Interviewer: The target is a resuscitation-promoting factor core lysozyme-like domain-containing protein from Bdelloidea: MSVDKFLSAIRSKESSNNYKAQNSHSSASGAYQFIDKTWKNLGGSTTHAKDASVDEQDRIAKQWATHLLKKYKDGYHKAARAWNQGEPMTEKDENAGKEYADDVIQRMNTFK

The starting nanobody is: EVQLVESGGGVVQPGRSLRLSCAASGFILGKNDMHWVRQAPGKGLEWIGYIDADGNTEYNPSLKSLVTISRDDSTNTLYLQMNSLRAEDTAIYYCAKEAIVGNRPPKEHYFDYWGKGTLVTVSS

In silico complex, binder last:
């Protein structure tokens, strides 16, 4: 397993690799579907993630994935739960983000 | 290591003003949502307000006319200005860092780091 496979799984799941994607029901945008609040907190330079370059979207995503994987000792399932729900809810409720993470892990297992 | 250290508390007379400081280390304060919270003796926690990464502020409606939150990004320091202090403003004042909420956030605010607090006593 690698951070790059993890990010590829998330992009596949969130947007089918569409760096201009916009969620119709939230502020989530771009390849990784960051909501504006999280995008800003992670240091994104634009209001919406979709308005940033591919390189910036990838850099911000890798920065956060690297942090989560370090915190959870390369626990990709728990990192995916935190990607979806945030670290506090992931640590508070063992079921938070479980279905999301199950899908991410399945996708990681299909990349070669 | 993330640390938050409040200072500026002490004994003040009613009607006076006081500015509290919160020195942050281990993260960039201006890229995070930062909160002030207080706890009066024998009471629960009372939220005062926050400043977000864009510099927007929101306040507890009951305190809005009495408080101002600001920050200095060059010194990584959060401030709470309190005016027209009253005896009921006697409390331990905390600064707190909001956790990154993920991409499907809960409706509640979660704080991942707190300071030790600074005591403000308003008495004549």
């Amino acid at each position: 397993m690698s951070v790059d496979k993890f990010l590829s799984a998330i992009r596949s799941k969130e947007s089918s690799n569409n760096y201009k994607a916009q969620n119709s029901h939230s502020s989530a945008s771009g390849a990784y579907q960051f909501i504006d609040k999280t995008w800003k907190n992670l240091g994104g330079s634009t209001t919406h993630a979709k308005d940033a370059s591919v390189d910036e979207q990838d850099r911000i995503a890798k920065q956060w994935a690297t942090h989560l994987l370090k915190k959870y000792k390369d626990g990709y399932h728990k990192a995916a739960r935190a990607w979806n729900q945030g670290e506090p809810m992931t640590e508070k409720d063992e079921n938070a983000g479980k279905e999301y993470a199950d899908d991410v892990i399945q996708r990681m297992n299909t990349f070669k | 290591e993330v640390q938050l250290v409040e200072s500026g508390g002490g004994v003040v007379q009613p009607g006076r003003s006081l500015r509290l400081s919160c020195a942050a280390s281990g993260f960039i304060l201006g890229k995070n949502d930062m909160h002030w919270v207080r706890q009066a003796p024998g009471k629960g926690l009372e939220w005062i307000g926050y400043i977000d990464a864009d510099g927007n502020t929101e306040y507890n409606p009951s305190l809005k006319s009495l408080v101002t939150i600001s920050r200095d990004d060059s010194t990584n320091t959060l401030y709470l200005q309190m005016n027209s202090l009253r005896a009921e403003d006697t409390a331990i004042y905390y600064c707190a860092k909001e956790a990154i909420v993920g991409n499907r956030p809960p409706k509640e605010h979660y704080f991942d780091y707190w300071g030790k607090g600074t005591l403000v006593t308003v008495s004549s």

Where do they meet?

Designer: Mainly at two largely helical target stretches, around K37 to L42 and W83 to P88, and the loop holding F34 and I35. Numbering is sequential along each chain, not an antibody scheme. All structures and binding effects here are model predictions, with nothing measured.

Interviewer: In CDR3, G102 and R104 make backbone hydrogen bonds to target T38 and N84, respectively. What does G102Q+R104L do?

Designer: Predicted binding is far weaker, and no reliable pose emerges. Glutamine may be too large for glycine's place, though either substitution could be responsible.

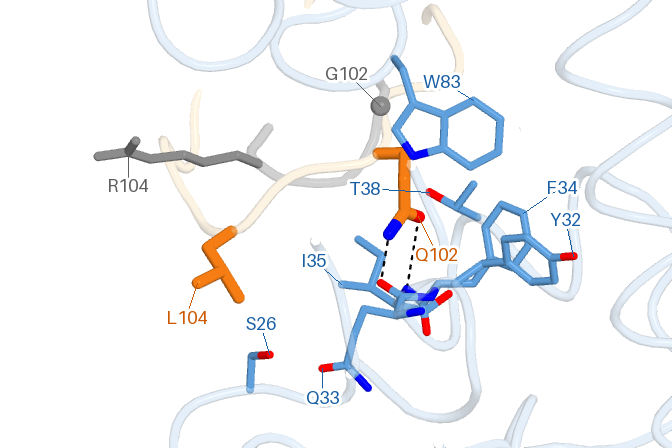
G102Q+R104L near target I35, T38 and W83, with old side chains gray, new ones orange and target residues blue. In every panel, a dashed line is a polar contact in that particular model; a bond that most other predictions lack is treated as absent in the text.

Interviewer: K31 in CDR1 grazes target K40, N41 and G43, while P105 rests on target I35. What about K31R+P105V?

Designer: It is superior by the score and becomes the parent sequence. R31 lies against target N41 and G43, with a backbone hydrogen bond to N41, while V105 hardly reaches target I35. Arginine's broader contact plausibly helps.

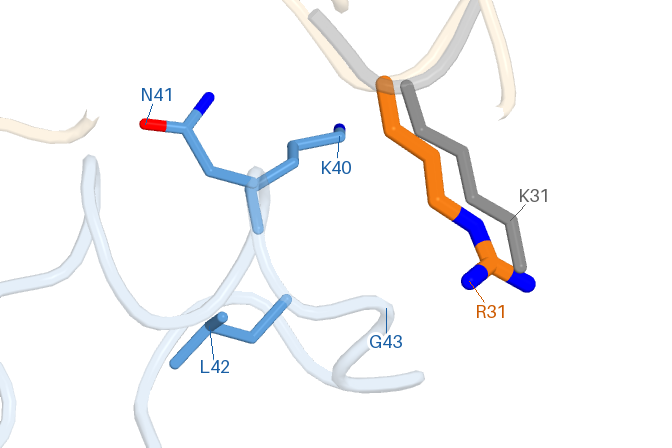
K31R beside target K40, N41 and G43.

Interviewer: N103 touches target F34 and hydrogen-bonds to the backbone of I35, W83 and N84; R104 leans on that N84. And N103Y+R104Q?

Designer: This mutant is a far poorer predicted binder, with no dependable placement. A bulky ring probably cannot reproduce the small amide's hydrogen bonds.

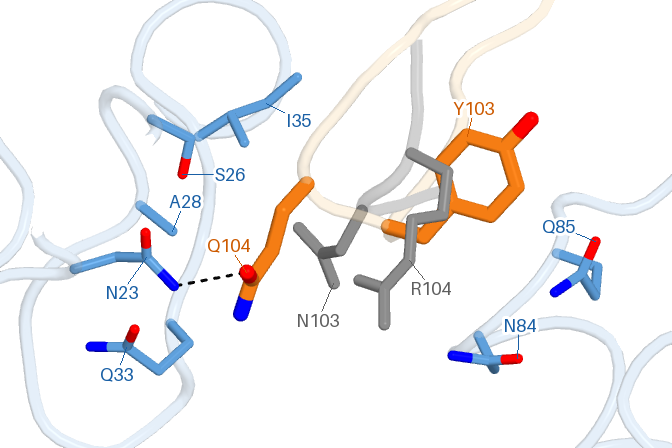
N103Y+R104Q near target Q33, I35 and N84.

Interviewer: I100 nestles against target T38, N41 and W64. How does I100H+R104L fare?

Designer: It is predicted to destabilize the complex greatly, leaving the pose uncertain. Polar histidine may suit this partly hydrophobic patch poorly, but R104L clouds the attribution.

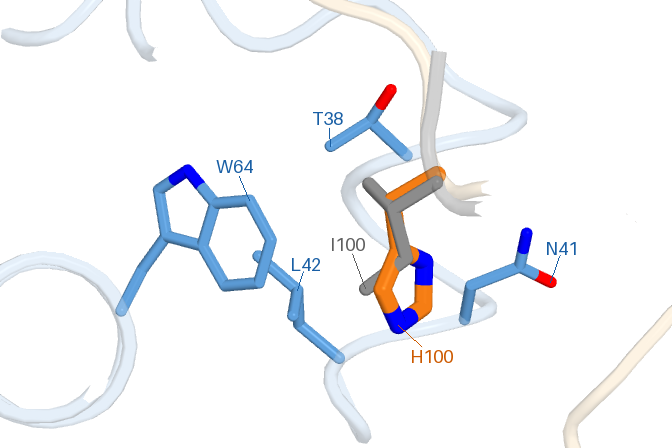
I100H among target T38, N41, L42 and W64.

Interviewer: What if N103S+R104H replaces the pair beside target N84?

Designer: Predicted binding is about the same, so the parent sequence stays. S103 keeps the backbone bonds to target W83 and N84 and adds a hydrogen bond to E14; H104 contacts target N84 and Q85. These may offset losses elsewhere, including E108's salt bridge to target K92.

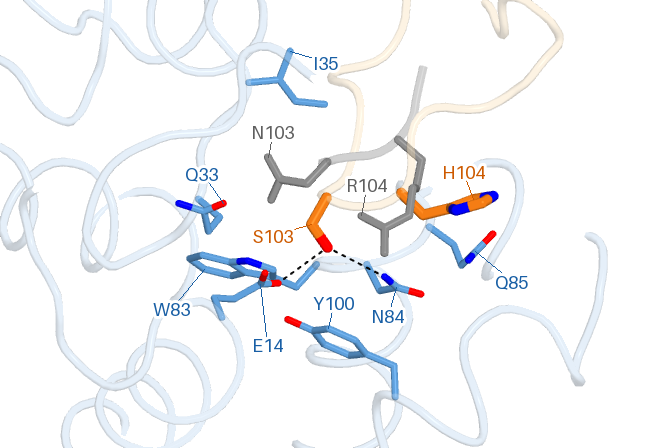
N103S+R104H with target E14, W83, N84 and Q85.

Interviewer: V101 lies against target K37, and N103 against target F34. What of V101T+N103R?

Designer: By the score it is far inferior, and its contacts cannot be trusted. Arginine may be too long for asparagine's niche.

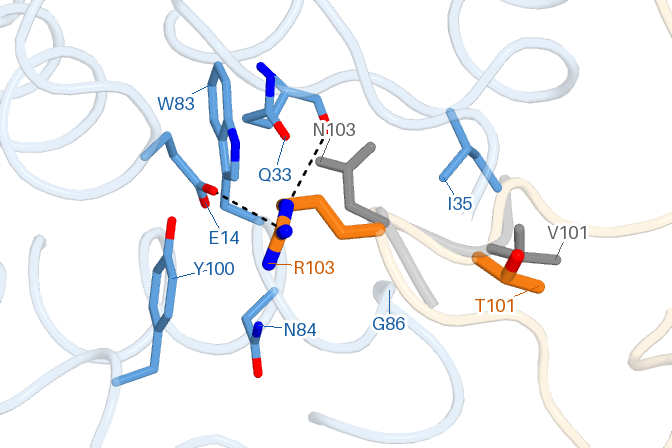
V101T+N103R near target E14, I35 and W83.

Interviewer: D33 forms a salt bridge with target K37, which V101 also touches. And D33Q+V101N?

Designer: Predicted binding is weaker. The glutamine still hydrogen-bonds to K37 but cannot pair with its charge, and N101 only skims it. A looser hold on that lysine is the likely cost.

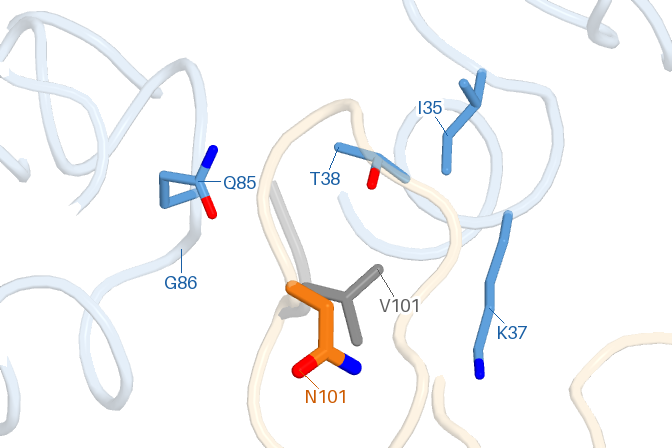
V101N near target K37, Q85 and G86.

Interviewer: G102D+N103S changes the residues bonded to target T38 and W83. What happens?

Designer: The mutant is a much poorer predicted binder, without a credible pose. Since S103 is tolerated alongside H104, suspicion falls on aspartate, a charge in a tight space.

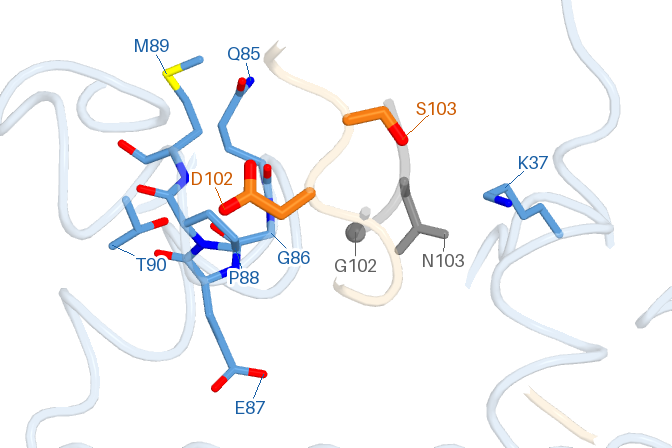
G102D+N103S overlaid on the parent's pose, with target K37, Q85 and E87.

Interviewer: R31 contacts target N41 and G43, and A99 sits on target P88. How about R31T+A99F?

Designer: That is inferior by the score. T31 retains the backbone bond but loses arginine's packing, while F99 meets target E87 and P88. Either the shorter side chain or the added bulk could account for it.

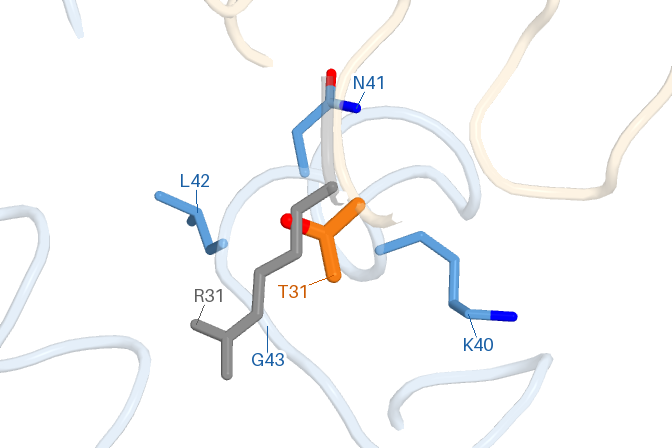
R31T beside target N41 and G43.

Interviewer: A53 in CDR2 touches target K40, and G102 bonds to target T38. What does A53S+G102A give?

Designer: It is predicted to stabilize the complex, and both substitutions enter the parent sequence. S53 still touches K40. A102 fits against target F34 and W83, with backbone bonds to I35 and W83, although N103 loses some backbone bonding. The methyl may fill a small hollow, but serine's share is unknown.

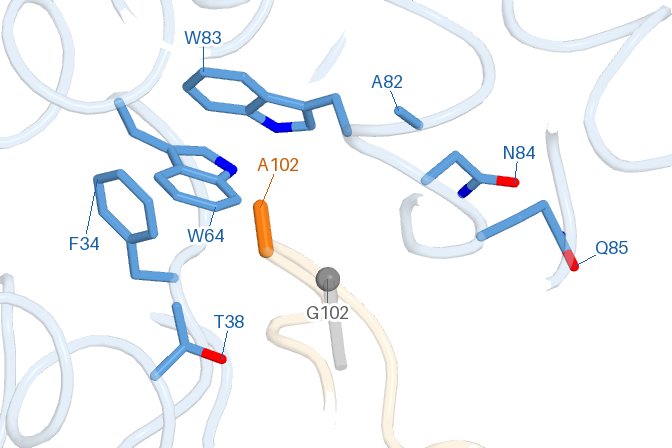
G102A among target F34, T38 and W83.

Interviewer: And R31F+D33I, where R31 bonds to target N41 and D33 pairs with target K37?

Designer: Predicted binding becomes far weaker. Both hydrophobic replacements still touch those partners, but the hydrogen bond and salt bridge disappear. Packing alone seems insufficient on this polar face.

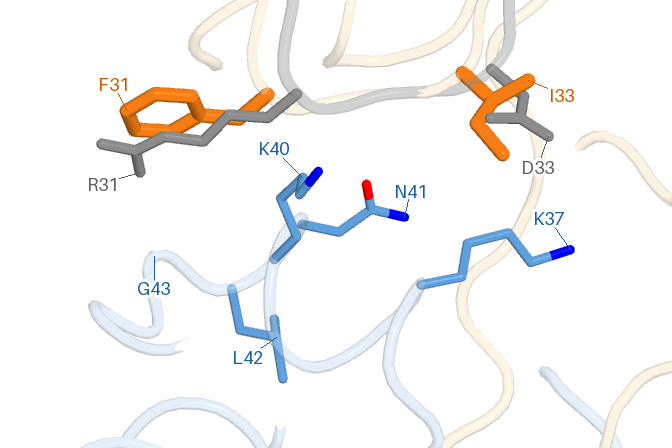
R31F+D33I with target K37, N41 and G43.

Interviewer: N32 just brushes target N41, while A102 meets target F34 and W83. What about N32F+A102G?

Designer: This is a better predicted binder and the new parent sequence. F32 presses against N41, G102 regains its bond to target T38, and N103 recovers contacts with target F34, I35 and W83. The ring may supply the gain, so glycine need not be preferable to alanine.

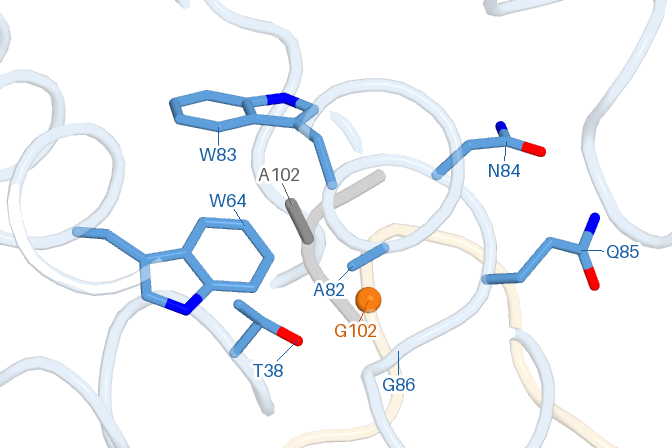
A102G near target T38, W83 and N84.

Interviewer: G102 is back on target T38, and K107 has no lasting partner. How does G102V+K107P compare?

Designer: It is predicted to destabilize the complex. V102 makes contacts like alanine's, while N103 loses its hold on target F34 and I35. Valine may crowd its neighbour, or proline may constrain the loop.

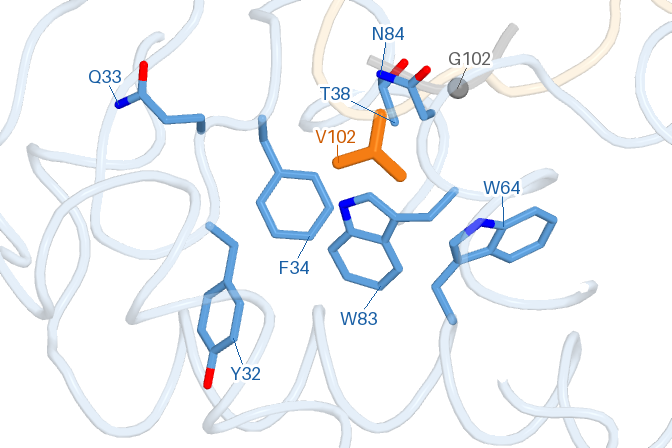
G102V among target F34, T38 and W83.

Interviewer: F32 rests on target N41, and Y110 covers target P88 and M89. And F32L+Y110A?

Designer: The mutant is far inferior by the score. L32 still meets N41, but A110 reaches only P88. Losing aromatic surface over that nonpolar patch is a likely cause.

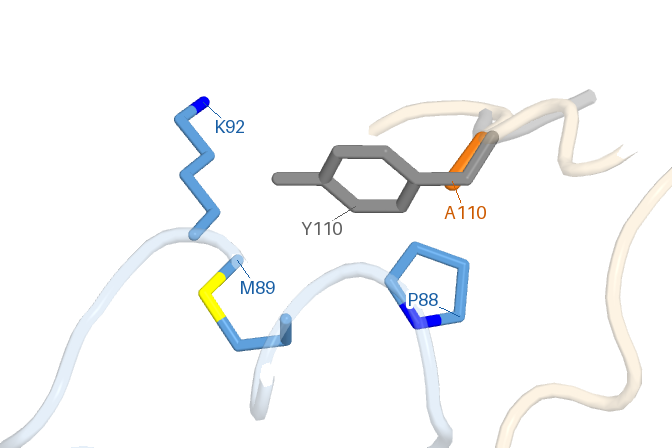
Y110A beside target P88, M89 and K92.

Interviewer: N56 makes no consistent contact, and V105 grazes target I35. What follows from N56T+V105P?

Designer: Predicted binding is essentially unchanged, and neither substitution is kept. T56 remains unengaged and P105 only brushes target S26, suggesting both positions are peripheral.

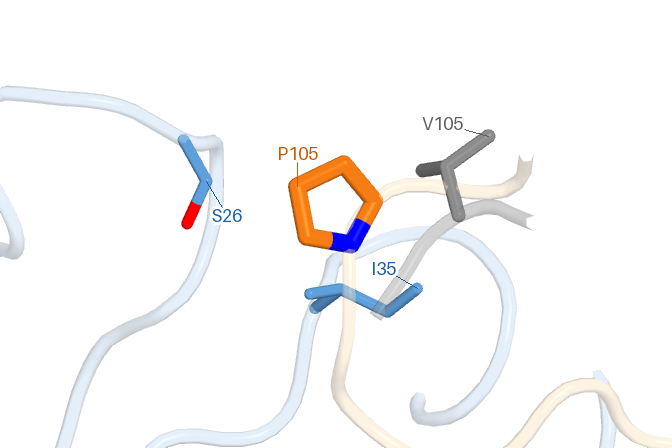
V105P near target S26 and I35.

Interviewer: F32 lies on target N41, while R104 now only skims target I35, N84 and Q85. What about F32R+R104K?

Designer: It is a much poorer predicted binder. R32 and K104 hydrogen-bond to the target backbone at N41 and N84, yet R31 and I100 lose packing against target N41, and S53 against target K40. The new arginine may unsettle the fit along that helix.

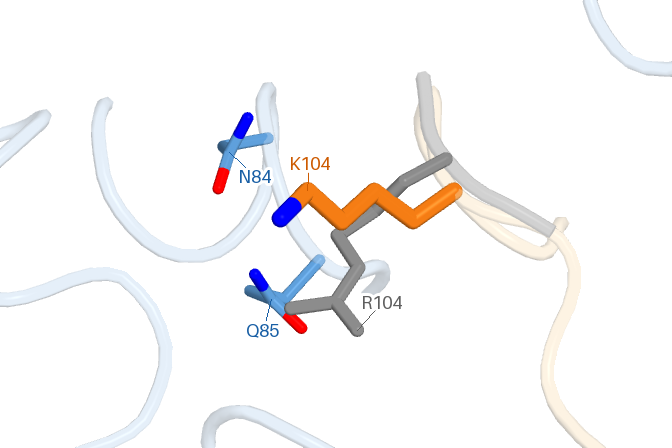
R104K beside target N84 and Q85.

Interviewer: S53 touches target K40, and V105 is near target I35. How does S53D+V105E do?

Designer: It is level by the score, so the parent sequence stands. D53 adds a salt bridge to K40, and E105 a hydrogen bond to target S27. The contacts do not explain the lack of gain.

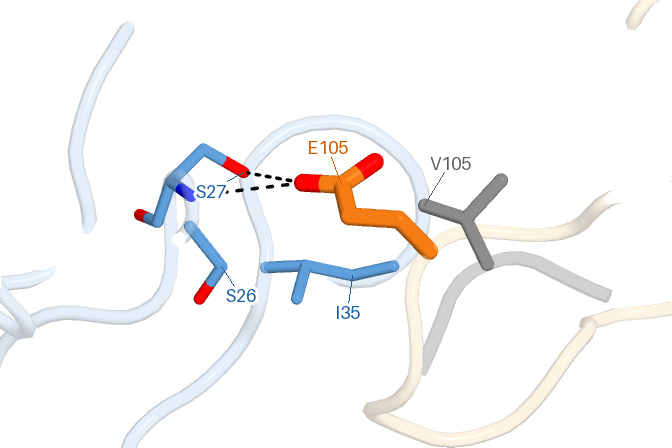
V105E near target S26, S27 and I35.

Interviewer: I100 contacts target T38, N41, L42 and W64; Y110 covers target P88 and M89. And I100V+Y110H?

Designer: The predicted complex is about as stable, and neither is carried forward. V100 loses only L42, and H110 keeps both partners. A branched side chain and a flat ring apparently suffice.

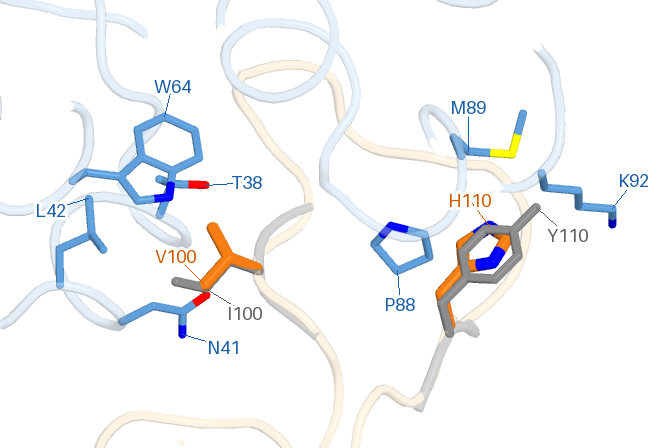
I100V+Y110H with target L42, W64, P88 and M89.

Interviewer: V101 now touches the target only lightly, while N103 holds its bonds around target W83. What does V101T+N103R do in this parent sequence?

Designer: Predicted binding is again far weaker. T101 stays loosely engaged. R103 gains a salt bridge to target E14 but loses target F34, I35 and W83, so the charge pair seems a poor replacement for asparagine's fit.

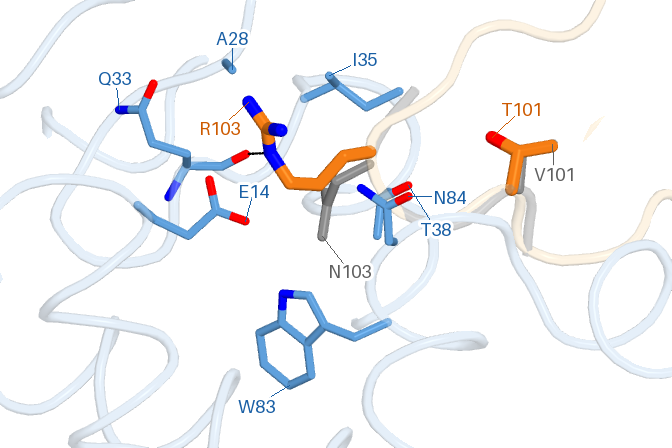
V101T+N103R near target E14, Q33, W83 and N84.

Interviewer: Which design ranks highest overall?

Designer: The one carrying K31R+N32F+A53S+P105V, a far better predicted binder than the start: EVQLVESGGGVVQPGRSLRLSCAASGFILGRFDMHWVRQAPGKGLEWIGYIDSDGNTEYNPSLKSLVTISRDDSTNTLYLQMNSLRAEDTAIYYCAKEAIVGNRVPKEHYFDYWGKGTLVTVSS

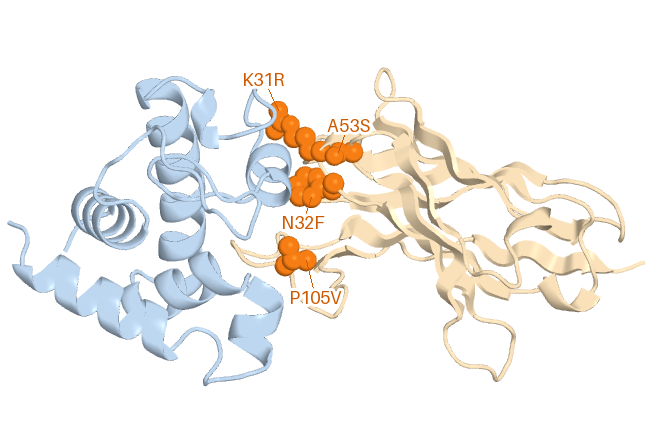
The whole final complex, target pale blue and binder pale orange, with side chains differing from the start as orange spheres.

Interviewer: So what does this target want from a binder?

Designer: The substitutions come in pairs, so individual preferences are inferences. In CDR3, the predictions favor a branched hydrophobic residue at 100, glycine or alanine at 102, and a small hydrogen-bonding residue at 103, facing the target backbone around W83. They also favor a ring at 110, over target P88 and M89.

Along the target helix bearing K37, they favor R31 and F32 against target N41, and acidic partners for the lysines: D33 and E98 for target K37, and D54 for target K40, although E98 and D54 are never varied. Binder positions 53, 56 and 105 look permissive.

The predictions argue against bulk or charge at 102, large residues at 103, and removing the acid at 33. An extra salt bridge does not by itself improve predicted binding, especially when close packing and backbone hydrogen bonds are given up for it.